# Editing a nanobody against a Halieaceae carrier domain-containing protein

The target is a carrier domain-containing protein from Halieaceae.

Target sequence: MADYQSCLAFLCELLQKYNRKRVMINENTGLVTDLGLSSLEVMEVIEQIEDHYDISIPLNILPDVNTVADLARKIRDINS

Starting nanobody, numbered sequentially along the chain: EVQLVESGGGLVQAGGSLRLSCVASGINISGRLLAWYRQPPGNERDWVATIFRERTWYADSVKGRFTVSRDNAKNTLYLQMNSLEPEDTATYYCWDNESQIWGQGTLVTVSS

Predicted complex (target, then binder):
């Protein structure tokens, strides 16, 4: 079951691997704007989410996903 | 300053073809995650196609008709649109993931 809080917790833990700038990672953290994820890193994060939840994430969501919260909501919606 | 500039839109008869271009400046598009979106008149923006390195993805509505590609030497993203239908009428935008920048759009009108 992928509710918002569980998705948020998973994402925050996952994104620590990419936290080069040592920023606080919470629901307001920007994936590109704060963490500076490259195209490759975005695709790696997507793949890890897909593997964890056994889902397929449509890439069309990417312009709508700025923050960790945005991504958590999209994951929840896909699993709902 | 990162800029994306679309061109190649116009009026075309159903069944026809167009190639859209998105010329980038301020970034090198090689290997980047880039996408085409479209906004039909009076509707929300819809995803069309995405490219990352040599991989491509397409919306179901355009598979087999549209091809996304890039020319690294010209720093340009392309969308080849074949077998155009009136439902393809929209303003087409390119988008770059790393910069979060949208182009200004180019209008494609497909007449029946």
């Amino acid at each position: 079951m992928a509710d918002y809080q569980s998705c948020l917790a998973f994402l925050c833990e996952l994104l620590q691997k990419y936290n080069r700038k040592r920023v606080m990672i919470n629901e307001n953290t920007g994936l590109v704007t704060d963490l500076g994820l490259s195209s490759l890193e975005v695709m790696e994060v997507i793949e890890q989410i897909e593997d964890h939840y056994d889902i397929s994430i449509p890439l069309n969501i990417l312009p709508d996903v700025n923050t960790v919260a945005d991504l958590a909501r999209k994951i929840r919606d896909i699993n709902s | 300053e990162v800029q994306l500039v679309e061109s190649g839109g116009g009026l075309v008869q159903a069944g026809g073809s167009l190639r859209l271009s998105c010329v980038a400046s301020g970034i090198n598009i090689s290997g980047r995650l880039l996408a085409w979106y479209r906004q039909p008149p009076g509707n929300e923006r819809d995803w069309v196609a995405t490219i990352f390195r040599e991989r491509t993805w397409y919306a179901d509505s355009v598979k087999g008709r549209f091809t996304v590609s890039r020319d690294n030497a010209k720093n340009t993203l392309y969308l080849q649109m074949n077998s155009l239908e009136p439902e393809d009428t929209a303003t087409y935008y390119c988008w770059d993931n790393e910069s979060q920048i949208w182009g200004q759009g180019t209008l494609v009108t497909v007449s029946s």

All structures and binding effects here come from computation rather than measurement.

## Mutant 1

Q: The binder's Asn97, in CDR3, grazes target Val32, Ser39 and Val42. What does N97D do?

A: It is predicted to destabilize the complex greatly, and no reliable pose emerges. A negative charge probably sits poorly beside the nonpolar valines. The starting design remains the incumbent.

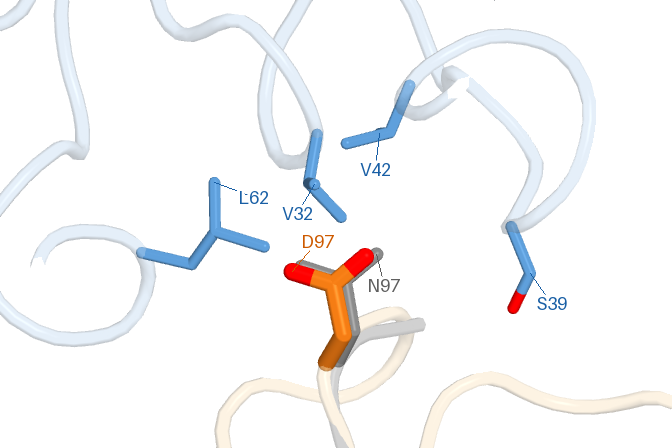
N97D laid onto the earlier pose, with the old side chain gray, the new one orange, and target Val32, Ser39, Val42 and Leu62 blue. In every panel, a dashed line is a polar contact in that particular model; the description keeps to bonds found in a majority of the models.

## Mutant 2

Q: In CDR2, the binder's Phe52 rests against target Ser39, Leu40 and Met43. Can F52I do the same job?

A: A large destabilization is predicted, with the binder's placement uncertain. Isoleucine is also hydrophobic, but may lack the breadth to cover this helical surface.

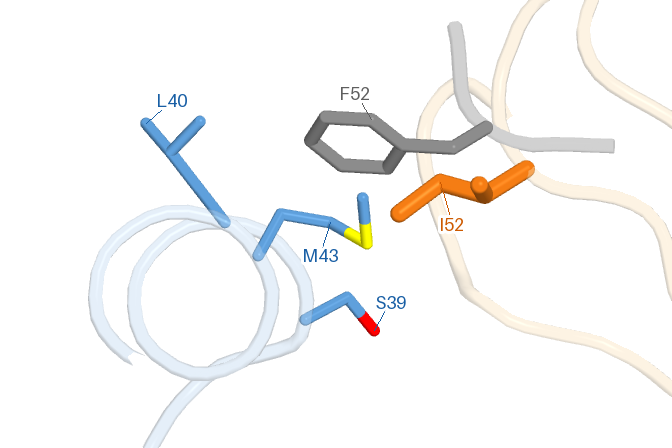
F52I with target Ser39, Leu40 and Met43.

## Mutant 3

Q: What if F52V puts a still smaller side chain against target Ser39, Leu40 and Met43?

A: This too is predicted to destabilize the complex, though less severely. Again no pose is dependable. The ring is probably missed, but size alone cannot explain why valine fares better than isoleucine.

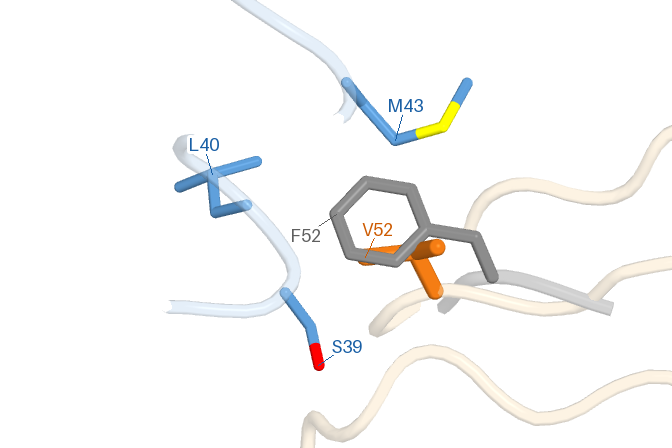
F52V with target Ser39, Leu40 and Met43.

## Mutant 4

Q: The binder's Trp95, in CDR3, lies against target Leu62 and Pro63. How does W95I fare?

A: The edit is predicted to destabilize the complex sharply, leaving its arrangement unresolved. Proline often nestles against aromatic faces, which isoleucine cannot offer.

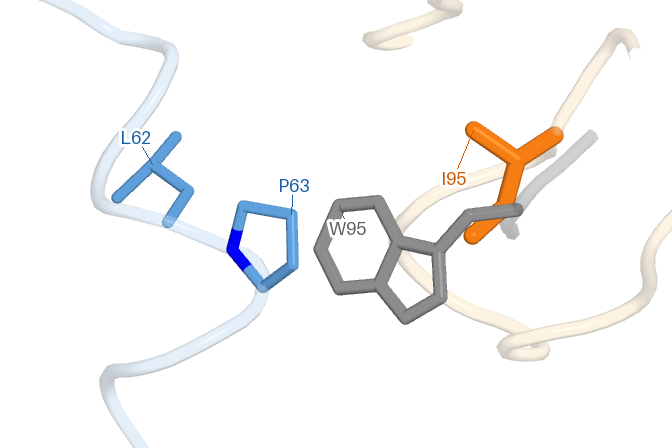
W95I with target Leu62 and Pro63.

## Mutant 5

Q: In CDR1, the binder's Leu33 touches target Ser39, Met43 and Leu62, and its backbone hydrogen-bonds to Ser39. What follows from L33F?

A: Strong destabilization is predicted, without a trustworthy pose. A rigid ring may fit badly in the space leucine fills.

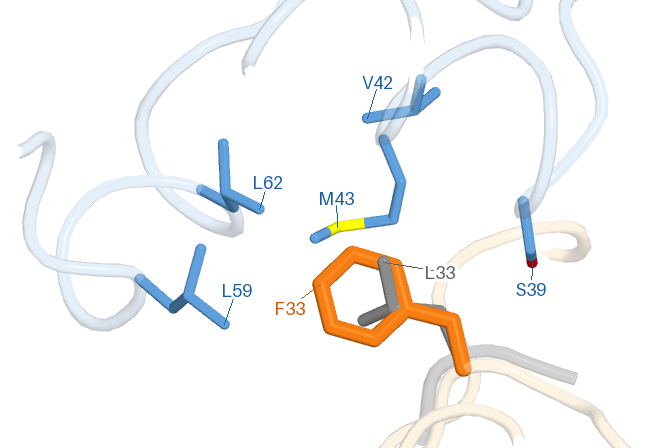
L33F with target Ser39, Val42, Met43, Leu59 and Leu62.

## Mutant 6

Q: The binder's Arg32, also in CDR1, only brushes target Ser39. Does R32Y matter?

A: Yes, it is predicted to destabilize the complex greatly. The pose becomes uncertain, and so faint an original contact does not explain why.

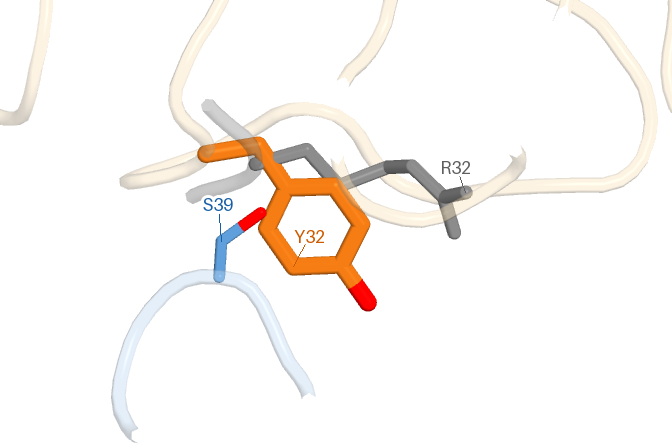
R32Y with target Ser39.

## Mutant 7

Q: The binder's Gln100, in CDR3, leans on target Val32. What does Q100R change?

A: It is predicted to stabilize the complex, and this mutant becomes the incumbent. Arg100 still meets target Val32, adds packing against Pro63, and hydrogen-bonds to Asn66 and the backbone of Leu62, Pro63 and Val65. Its long, donor-rich side chain probably reaches carbonyl oxygens that glutamine could not.

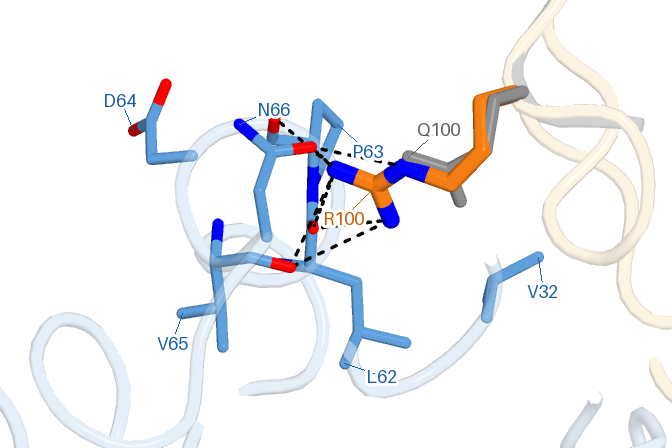
Q100R with target Val32, Leu62, Pro63, Asp64, Val65 and Asn66.

## Mutant 8

Q: With Arg100 in the binder, how does F52I fare at the contact with target Ser39, Leu40 and Met43?

A: Destabilization is again predicted, now less extreme. Ile52 touches the same residues and binder Thr50 gains target Leu59, but binder Tyr37 loses its hydrogen bond to the target's Asn60 backbone. Removing the ring may shift how the binder sits.

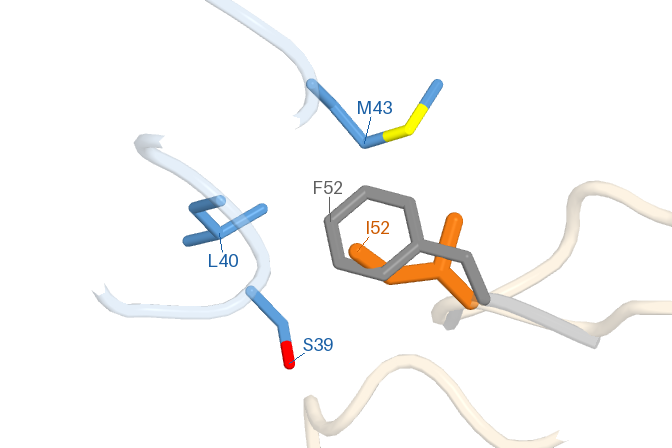
F52I with target Ser39, Leu40 and Met43.

## Mutant 9

Q: What happens when R32S shortens the binder arginine that skims target Ser39?

A: Predicted stability hardly moves, so the incumbent stays. Ser32 skims the same residue. Binder Asn97 gains a hydrogen bond to target Ser39, while binder Leu33 and Arg100 lose packing against target Met43 and Pro63, respectively. These shifts may cancel.

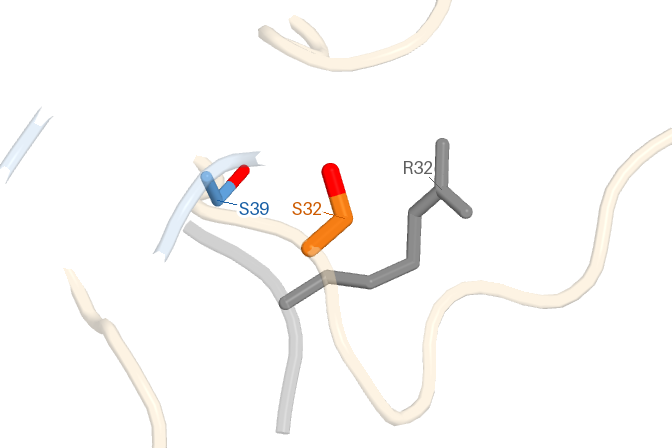
R32S with target Ser39.

## Mutant 10

Q: The binder's Glu98, in CDR3, sits against target Ser38 and Ser39, hydrogen-bonding to the latter's side chain and backbone. What does E98I do?

A: The complex is predicted to be strongly destabilized, with no settled pose. Isoleucine's side chain cannot accept hydrogen bonds, so a polar anchor at the start of the target helix is probably lost.

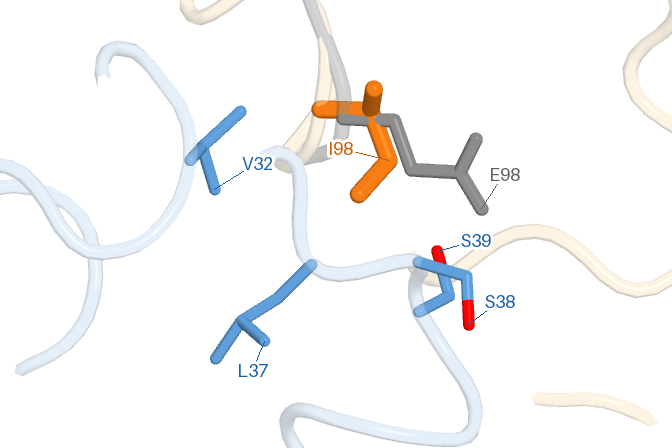
E98I with target Val32, Leu37, Ser38 and Ser39.

## Mutant 11

Q: The binder's Thr50, in CDR2, just reaches target Leu59. What comes of extending it with T50Q?

A: A large destabilization is predicted, and the binder finds no convincing position. A longer polar side chain may crowd this hydrophobic spot.

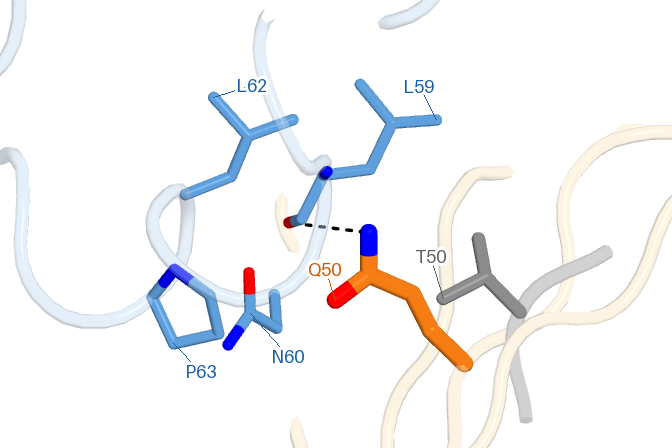
T50Q with target Leu59, Asn60, Leu62 and Pro63.

## Mutant 12

Q: Back at the binder's Arg32, in light contact with target Ser39, how does R32H compare?

A: This edit is predicted to stabilize the complex and joins Q100R in the incumbent. His32 still only grazes target Ser39. Elsewhere, binder Arg45 forms a salt bridge with target Asp64, and binder Arg100 loses packing against target Pro63. The effect seems indirect, since local contacts do not explain why histidine, serine and tyrosine differ.

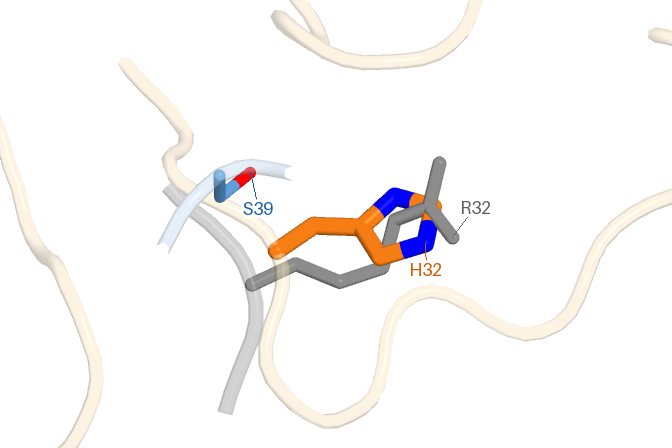
R32H with target Ser39.

## Mutant 13

Q: The binder's Asn28, in CDR1, has no lasting contact with the target. What does N28T do?

A: It is predicted neither to stabilize nor to destabilize the complex appreciably, and is not kept. Thr28 also stays clear of the target, which probably explains the tolerance.

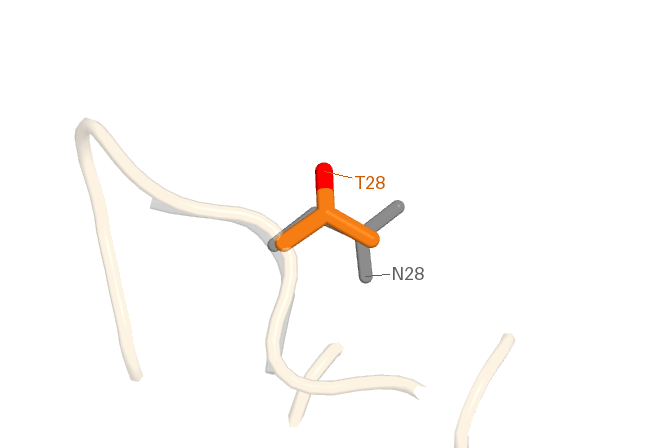
N28T, with no target residue near enough to draw.

## Mutant 14

Q: In CDR2, the binder's Arg53 lies against target Leu40. What if R53G removes that side chain?

A: Predicted stability is about the same, and the incumbent keeps arginine. Gly53 makes no persistent contact, so the lost packing apparently contributes little.

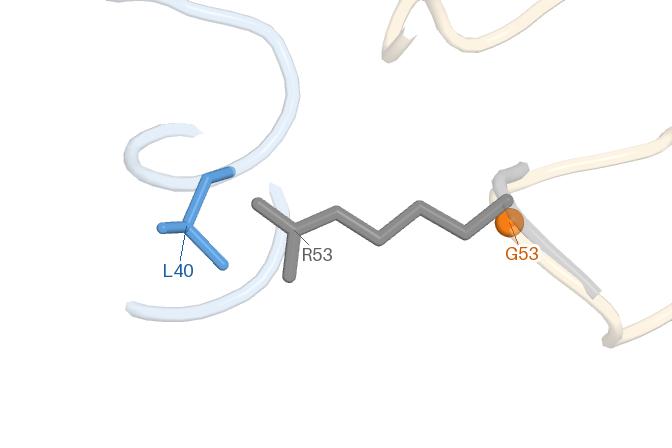
R53G with target Leu40.

## Mutant 15

Q: The binder's Leu33 now touches target Met43 and Leu62, with its backbone bonded to Ser39. How does L33V fare?

A: It is predicted to destabilize the complex greatly. Val33 keeps the hydrogen bond and meets target Ser39 and Met43, but misses Leu62. The binder's Arg45 also loses target Asp64, and its Arg53 loses target Leu40. Valine seems too short here, just as phenylalanine seemed too bulky.

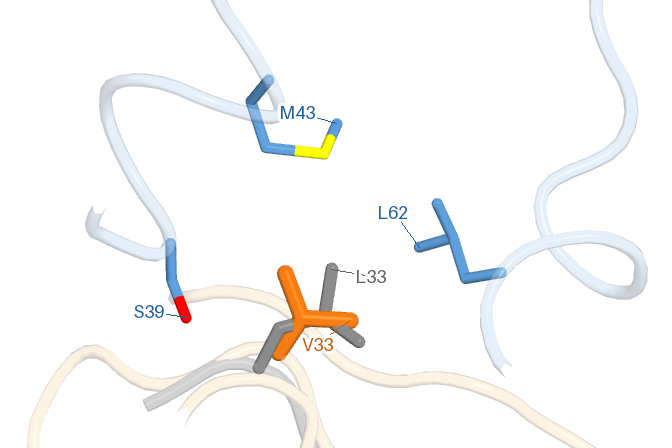
L33V with target Ser39, Met43 and Leu62.

## Mutant 16

Q: The binder's Asn97 still only brushes target Val32, Ser39 and Val42. What does N97L bring?

A: Strong stabilization is predicted, making this mutant the incumbent. Leu97 settles against target Ser39 and Val42. Binder Arg100 gains packing against target Asn66 but loses its hydrogen bond to the Leu62 backbone. Leucine probably fills a nonpolar recess, consistent with the poor showing of aspartate.

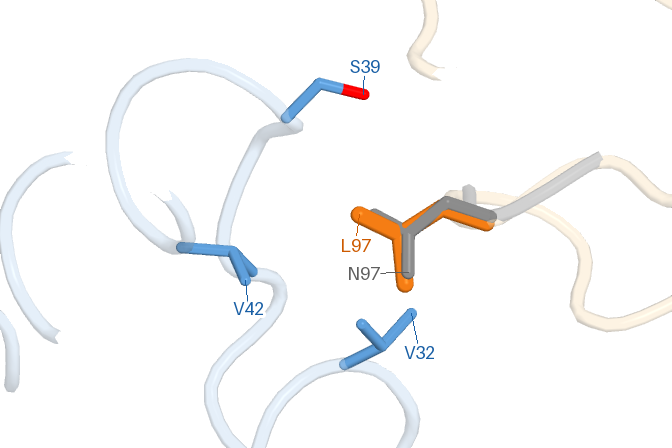
N97L with target Val32, Ser39 and Val42.

## Mutant 17

Q: The binder's Phe52 still covers target Ser39, Leu40 and Met43. Can F52L stand in?

A: Leucine is predicted to destabilize the complex, so phenylalanine stays. Leu52 loses target Leu40, and binder Tyr37 loses its hydrogen bond to the target's Asn60 backbone. Binder Thr50 gains target Leu59 and binder Arg55 forms a salt bridge with target Glu47, but these apparently cannot make up for the ring.

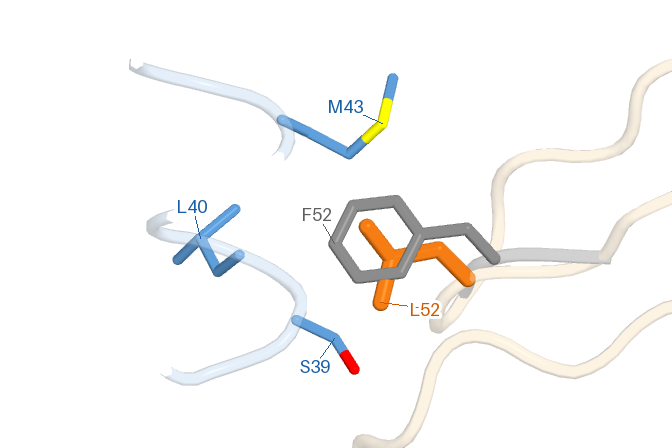
F52L with target Ser39, Leu40 and Met43.

## What this target wants

The best design carries Q100R, R32H and N97L. It is predicted to form a far more stable complex than the starting nanobody, with a confidently modelled interface.

Final sequence: EVQLVESGGGLVQAGGSLRLSCVASGINISGHLLAWYRQPPGNERDWVATIFRERTWYADSVKGRFTVSRDNAKNTLYLQMNSLEPEDTATYYCWDLESRIWGQGTLVTVSS

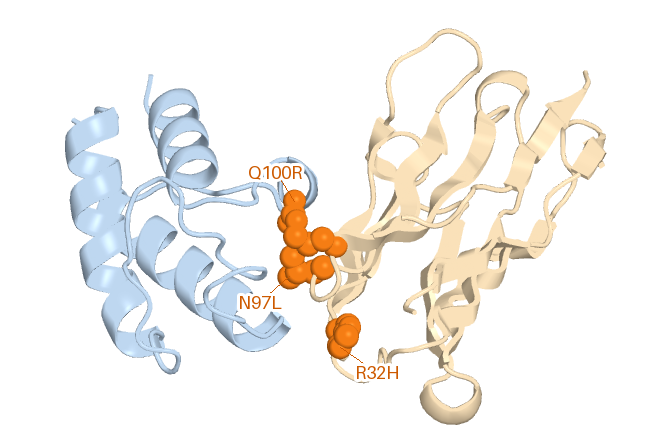
The final complex, with the target pale blue, the binder pale orange and the side chains that differ from the start as orange spheres.

The predictions favor well-fitted hydrophobic side chains over the target's helices: binder Phe52 on target Leu40 and Met43, binder Trp95 on target Leu62 and Pro63, binder Leu33 on target Met43 and Leu62, and binder Leu97 on target Val42.

They also favor polar anchors, with binder Glu98 at target Ser39 and binder Arg100 at the backbone of target Pro63 and Val65. Histidine is preferred at binder position 32, for unclear reasons. The binder's Tyr37, Arg45, Trp47, Trp57 and Trp102 add contacts around target Leu59 to Asp64, but were never edited.

In the binder, the predictions argue against aliphatic replacements at 52, 95 or 98, resizing Leu33, aspartate at 97, glutamine at 50 and tyrosine at 32. Positions 28 and 53 appear more forgiving.